Student: What is the target, and where does the binder sit?

Tutor: It is a LuxR-family two-component transcriptional regulator from Pseudomonadota. The site spans helices and neighboring loops, faced by a 66-residue minibinder. All structures and binding effects here come from prediction, not laboratory measurement.

Student: Here is the target sequence: MNAQTMSATSTKGEAPRGLPGKGPVGKDEASVSPVLVIDDHPIVLQGCRRVLEDAGIETVVEATGVVAGYRAFHRMRPQVVICDLTFQGSGLAGLALIRRMRAIEPETRVLVFSMHNDPVIVSRALEAGALGYVLKDHASNELFQAFERVRAGEVFLDRRLATEVAMLRADPRRTPETQLTPREQQILARLAQGKSYGAIAADLSVSYKTVTNACSQMRQKLRVRTLAELIHVAVTQAQRQG

And the starting binder: MKLTDEQLDEWYREYPRTADDEDILEAFGELSEENQERLFSFAMRVYGGDDAEALLDKLFEYLARR

Predicted complex (target, then binder):
Amino acid sequence: MNAQTMSATSTKGEAPRGLPGKGPVGKDEASVSPVLVIDDHPIVLQGCRRVLEDAGIETVVEATGVVAGYRAFHRMRPQVVICDLTFQGSGLAGLALIRRMRAIEPETRVLVFSMHNDPVIVSRALEAGALGYVLKDHASNELFQAFERVRAGEVFLDRRLATEVAMLRADPRRTPETQLTPREQQILARLAQGKSYGAIAADLSVSYKTVTNACSQMRQKLRVRTLAELIHVAVTQAQRQG
Amino acid sequence: MKLTDEQLDEWYREYPRTADDEDILEAFGELSEENQERLFSFAMRVYGGDDAEALLDKLFEYLARR
């Protein structure tokens, strides 16, 4: 039993079973506003905790994975969740977690804190129900501002990301295929050749996990759900190009 | 003890095809928390969202009852 990264002892009060809706009184008089932070990097959890403490949050619970995060969410029903998208090379398992949390508690306010700056991925997080999105390589000041907005129920999207997402949605000539990284393009081409993940990893001198993570990201970018669908896209694209 | 990707693949392919939901859920519950996280991450990474999300939903339903 390991609960080091998901600690109930970090709370000062009893976590509410669910987010209170707008009750007859427009203010939560005695409630604690717990925050759940889900990220598998200790330094990120530490930084988030500091920002939250500066914002006056006394009850911060941390989880290092999707399963651990869901368990904490189910138990706590926190008003705000700060959530990463990638866990243990999962290739964006955080998107599934966000959808699940929002399905259970539609009033949950999710702030994504991620290294992914690809506007397609950002768009998918918003579609999954995220209310805000902040890049990890930005100053902690932006995280603080985003948290305050999201806690208030307001949308927050970094100005640069908002512009890029808007441009992506407004320009029909910008397709998901044009948003693949060079590494993703190399992998897609080899899928079209019928190569296995292991053969692709050998070809590109990368780990098996690197290949599978890239494929998972490509499935999100190309809006396909399975490996078979990804291979179909790869073959179709290679036929058009060659 | 961390399971390898090959061991996770064997687990993932075998259980949904040959066991009912309760057998799958008990087997999942016997995995360490670390391997539970690794199994879900593996399924999302290798097989895709529909199958892995369905598995996650079943597992969370089980955990909610216990």

Before I order p.Glu53Trp, is it predicted to hurt binding?

Tutor: No, it is predicted to help greatly. Glu53, in binder helix 4, touches target Ala96 and forms salt bridges with Arg99 and Arg225. Tryptophan gives up those bridges and, in a shifted pose, lies against Val66, Tyr70, Ala96, Leu97 and Arg100. Covering this largely nonpolar patch probably outweighs the lost charge pairs. This becomes the parent sequence.

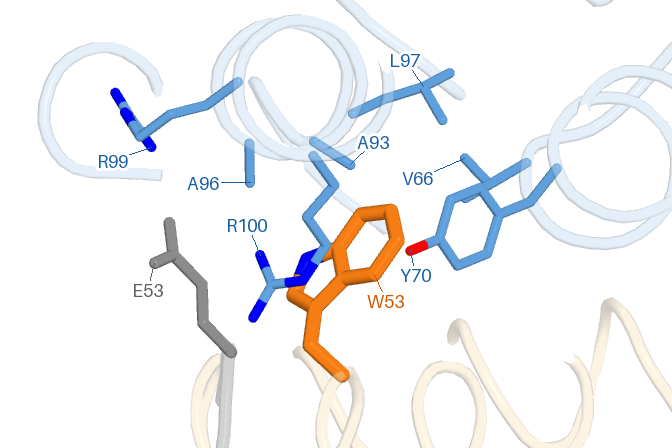
Binder p.Glu53Trp near target Val66, Tyr70, Ala96, Leu97 and Arg100, with the old side chain gray, the new orange and target residues blue. The close-ups each come from a single predicted structure, whose polar contacts are dashed; only those that persist from model to model count as bonds in the text.

Student: Give me a call on p.Glu33Phe: keep, cut, or indifferent?

Tutor: Cut; predicted binding worsens sharply. Glu33, in binder helix 3, only grazes target Arg71. Phenylalanine rests against that arginine, but binder Gln36 loses its hydrogen bond to it. Arg71 may prefer polar company here.

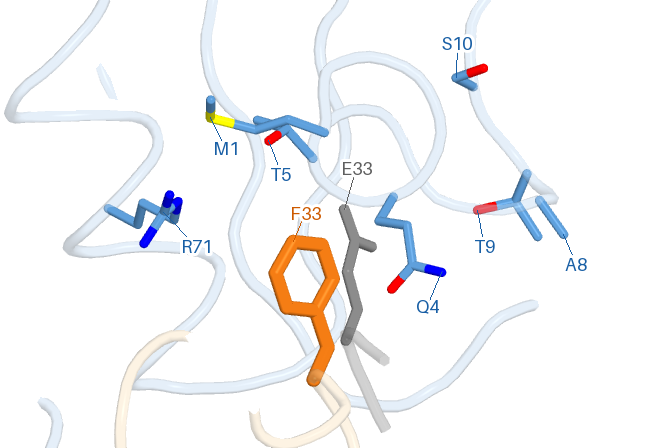
Binder p.Glu33Phe with target Arg71 and N-terminal residues including Met1, Gln4 and Thr5.

Student: Is p.Glu34Arg + p.Leu56Lys a stronger binder than the parent sequence?

Tutor: No, it is predicted to be far weaker, with no reliable placement on the target. Binder Glu34 has no steady contact, whereas Leu56 sits against target Val67 and Tyr70. A charge on that nonpolar surface is the likelier problem, though this design cannot separate the substitutions.

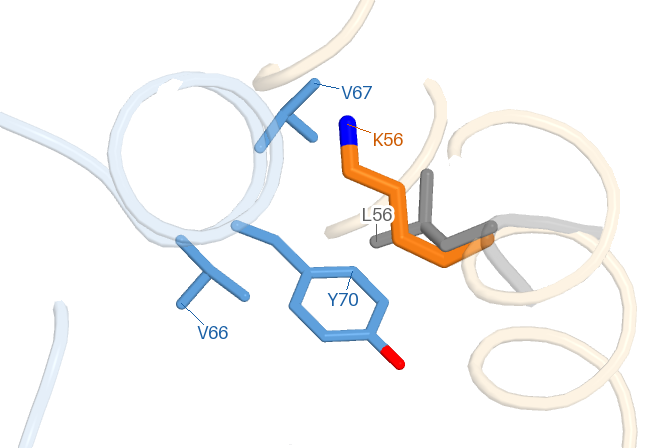
Binder p.Leu56Lys, overlaid on the earlier pose, with target Val66, Val67 and Tyr70.

Student: Would p.Arg38Lys + p.Leu56Ile lose grip on the target?

Tutor: Yes, its modelled grip loosens. Binder position 38 has no steady contact either way. Ile56 still meets target Val67 and Tyr70, but the pose shifts, and binder Phe28 and Phe60 leave Val67. Isoleucine's branching near the backbone may fit less well, though either substitution could contribute.

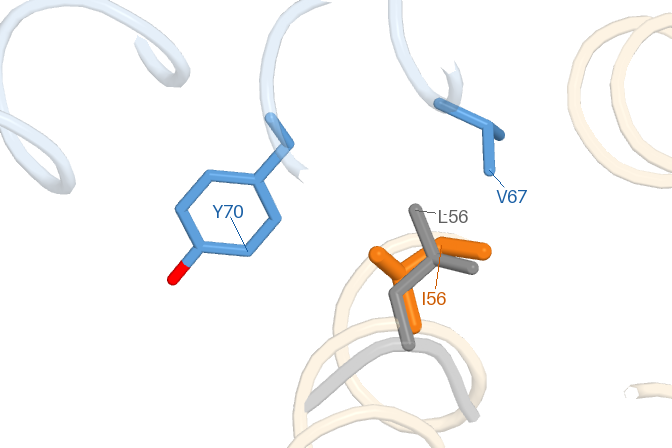
Binder p.Leu56Ile with target Val67 and Tyr70, the old binder overlaid on the new pose.

Student: True or false: p.Glu37Asp + p.Phe60Leu binds less tightly than the parent sequence.

Tutor: True, much less tightly in the prediction. Binder Glu37 hydrogen-bonds to the backbone of target Val66, Val67 and Ala68; the shorter aspartate misses Ala68. Binder Leu60 keeps phenylalanine's contacts with Tyr70, Arg71 and His74 but loses Val67, and the pose moves. Lost reach at either position could matter.

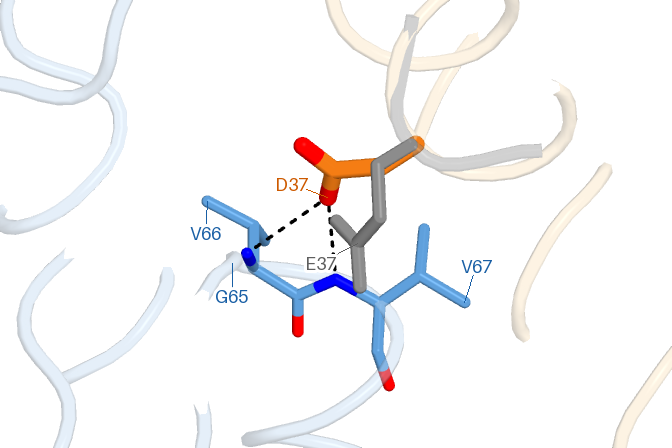
Binder p.Glu37Asp with target Gly65, Val66 and Val67, the old binder overlaid on the new pose.

Student: Would swapping to p.Leu59Tyr + p.Tyr62Phe improve our hit?

Tutor: Yes, a predicted improvement, and it becomes the parent sequence. Neither original helix 4 residue holds a steady target contact. Tyr59 just brushes target Arg71, while Phe62 stays clear. Binder Phe40 gains target Ala93, but Phe28 and Phe60 lose Val67. These small changes do not clearly explain the gain.

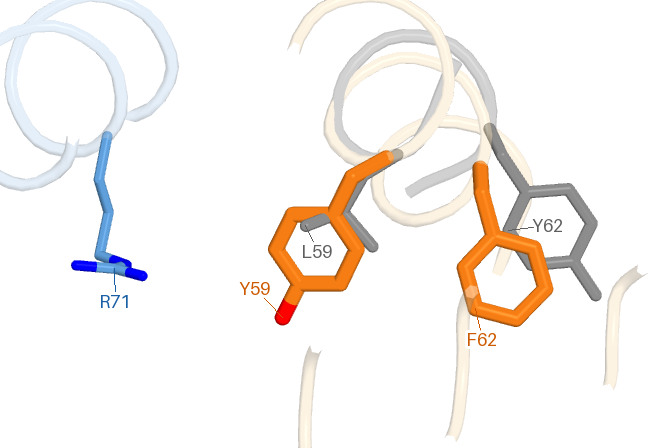
Binder p.Leu59Tyr + p.Tyr62Phe with target Arg71, the old binder overlaid on the new pose.

Student: Before p.Ser41Leu + p.Asp57Val goes on the order sheet, does it hurt binding?

Tutor: Yes, predicted binding suffers. Binder Ser41 trades its hydrogen bond with target Ser90 for leucine contacts with Phe87, Gln88 and Ser90. Binder Asp57 hydrogen-bonds to Tyr70 and forms a salt bridge with Arg100; valine only skims both. The pose shifts, and the new contacts apparently cannot repay the lost polar ones.

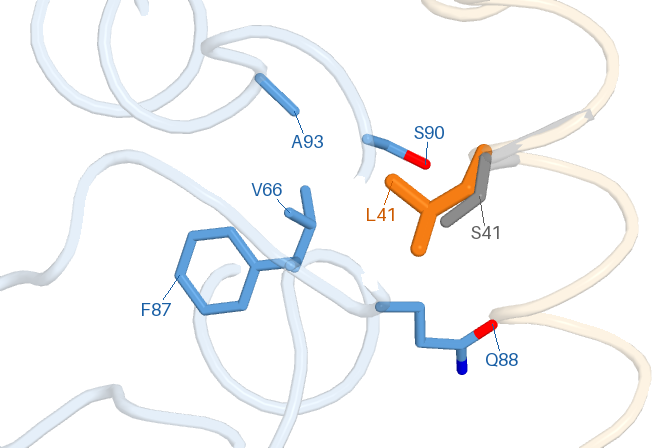
Binder p.Ser41Leu with target Phe87, Gln88 and Ser90, the old binder overlaid on the new pose.

Student: Keep, cut, or indifferent on p.Asp51Glu?

Tutor: Indifferent; computed binding is about flat. Both residues are acidic, and neither steadily engages the target from this helix 4 position. The parent sequence stays.

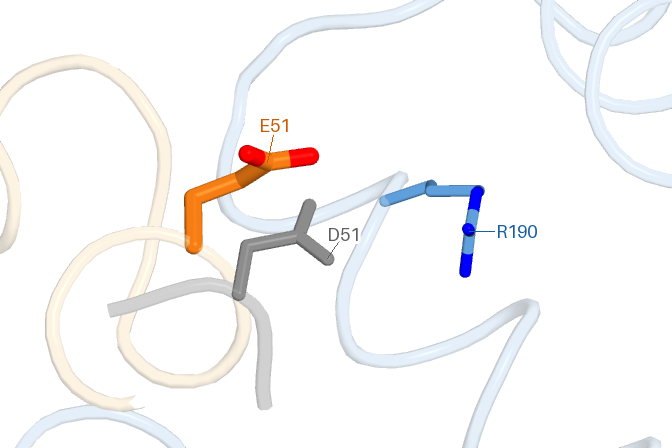
Binder p.Asp51Glu with target Arg190.

Student: Is p.Phe40Leu + p.Leu56Gln stronger than the parent sequence?

Tutor: No, far weaker by prediction. Binder Phe40 spans target Val66, Val67, Ser90 and Ala93; leucine retains only Val67. Binder Gln56 keeps Tyr70 and gains a hydrogen bond to Arg71 but leaves Val67. The pose shifts, costing binder Glu37 its backbone bonds to Val66 and Val67. Thinner nonpolar coverage plausibly unsettles the interface.

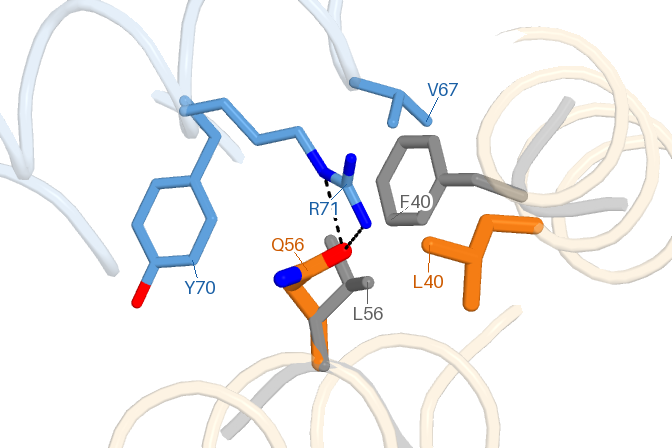
Binder p.Phe40Leu + p.Leu56Gln with target Val67, Tyr70 and Arg71, the old binder overlaid on the new pose.

Student: Would p.Leu56Lys alone lose grip?

Tutor: Yes, its expected grip loosens drastically, again without a dependable pose. This time the substitution is isolated, so lysine is enough to cause the loss. Leucine's nonpolar fit against target Val67 and Tyr70 probably leaves no good place for a charge.

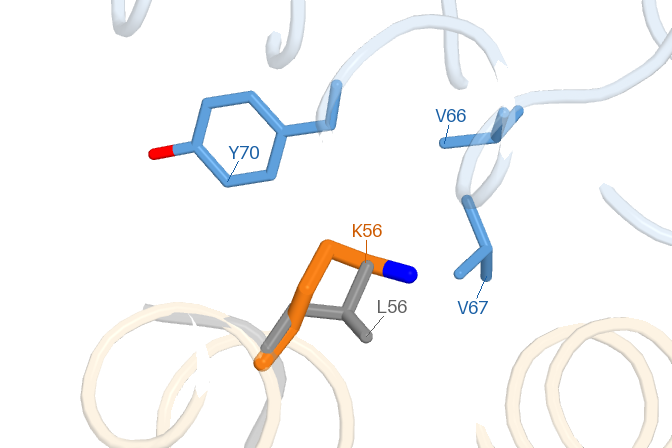
Binder p.Leu56Lys, laid onto the earlier pose, with target Val66, Val67 and Tyr70.

Student: True or false: p.Lys2Arg + p.Pro16Leu binds less tightly than the parent sequence.

Tutor: False; it is predicted to bind more tightly and becomes the parent sequence. Binder position 2, in a loop, and position 16, in helix 1, have no steady target contact before or after, so contacts offer no explanation. Replacing proline might steady that helix, but this is conjecture.

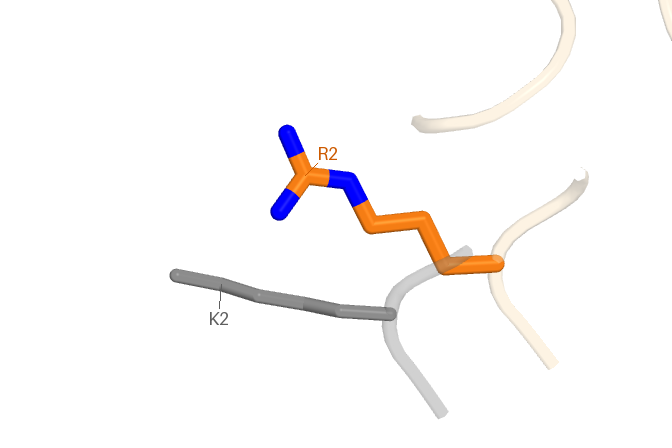
Binder p.Lys2Arg, with no target residue close enough to draw.

Student: Would switching to p.Glu37Gln + p.Met44Ile improve our hit?

Tutor: No, a predicted setback. Binder Gln37 keeps backbone bonds to target Val66 and Val67 but, like aspartate, misses Ala68. Binder Met44 touches Ser90 and Ala93, while isoleucine reaches only Ser90. Glutamate's charge and methionine's length may both be useful.

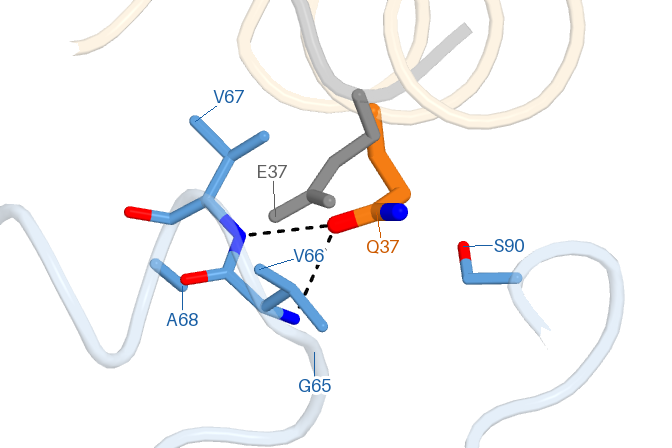
Binder p.Glu37Gln with target Gly65, Val66, Val67, Ala68 and Ser90.

Student: Before I order p.Glu33Pro + p.Asp57Leu, does it hurt binding?

Tutor: Yes, predicted binding suffers heavily. Binder Pro33 loses the faint contact with target Arg71 and could strain helix 3. Binder Leu57 still touches Tyr70 and Arg100 but cannot supply aspartate's hydrogen bond or salt bridge. Either change could be costly.

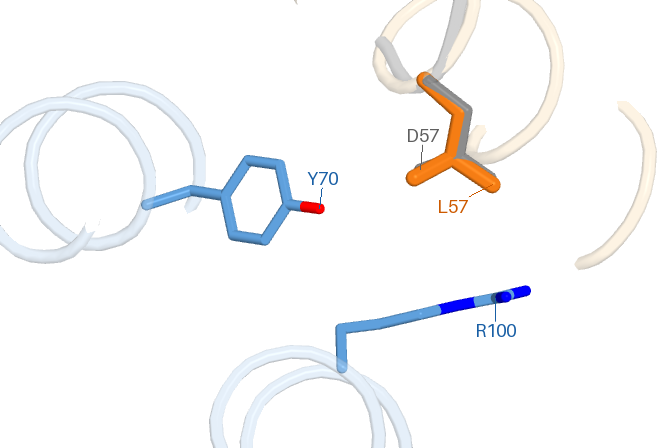
Binder p.Asp57Leu with target Tyr70 and Arg100, the old binder overlaid on the new pose.

Student: Your call on p.Glu33Pro + p.Met44Glu?

Tutor: Cut; modelled binding worsens. Binder Pro33 again has no steady contact. Binder Glu44 only grazes target Ala93 and Ser216, giving up methionine's fit against Ser90 and Ala93, where a charge seems ill suited. The milder loss suggests that proline alone does not explain the previous design.

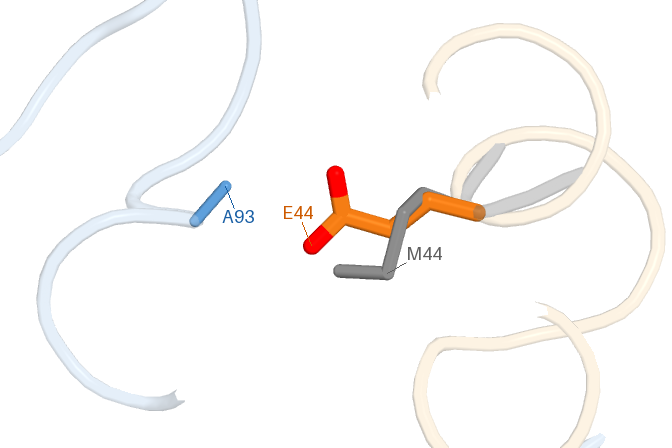
Binder p.Met44Glu with target Ala93, the old binder overlaid on the new pose.

Student: Is p.Leu56Ile + p.Asp57Asn a stronger binder than the parent sequence?

Tutor: No, it is computed to be much weaker. In a shifted pose, binder Ile56 keeps target Tyr70 but loses Val67. Binder Asn57 preserves the hydrogen bond to Tyr70 but loses Arg100. Every replacement of Asp57 removes that salt bridge, suggesting the charge matters, although none comes alone.

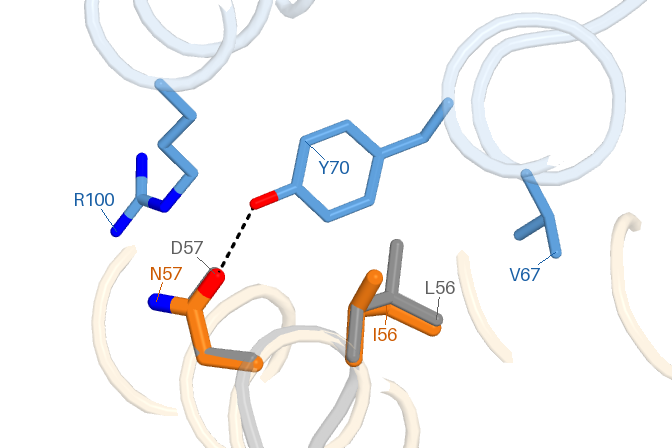
Binder p.Leu56Ile + p.Asp57Asn with target Val67, Tyr70 and Arg100, the old binder overlaid on the new pose.

Student: Which design is best overall?

Tutor: The one carrying p.Lys2Arg + p.Pro16Leu + p.Glu53Trp + p.Leu59Tyr + p.Tyr62Phe. It has a confidently modelled interface and far better predicted binding than the start.

Its sequence is: MRLTDEQLDEWYREYLRTADDEDILEAFGELSEENQERLFSFAMRVYGGDDAWALLDKYFEFLARR

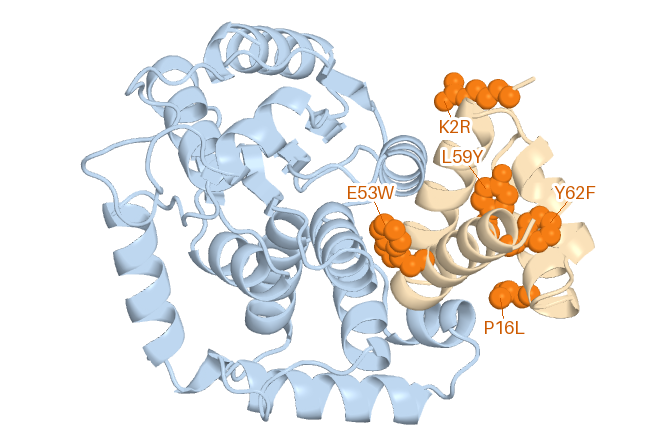
The final complex, with the target pale blue, the binder pale orange and side chains differing from the start as orange spheres.

Student: So what does this target want from a binder?

Tutor: The predictions favor a nonpolar core with precise polar contacts around it, carried by binder helices 3 and 4. The clearest single-substitution evidence supports a large aromatic, Trp53, over the target patch around Val66, Tyr70, Ala96 and Leu97, and nonpolar Leu56 against Val67 and Tyr70.

Paired substitutions suggest keeping the binder's broad Phe40 and Phe60 rings, long Met44 by target Ala93, and small Ser41 by the Gly89 loop. They also favor two binder acids: Glu37 for the target backbone from Val66 to Ala68, and Asp57 for Tyr70 and Arg100. The changes to avoid are charges at binder positions 44 and 56, smaller side chains at 37, 40 and 60, loss of either acid, and phenylalanine or probably proline at 33.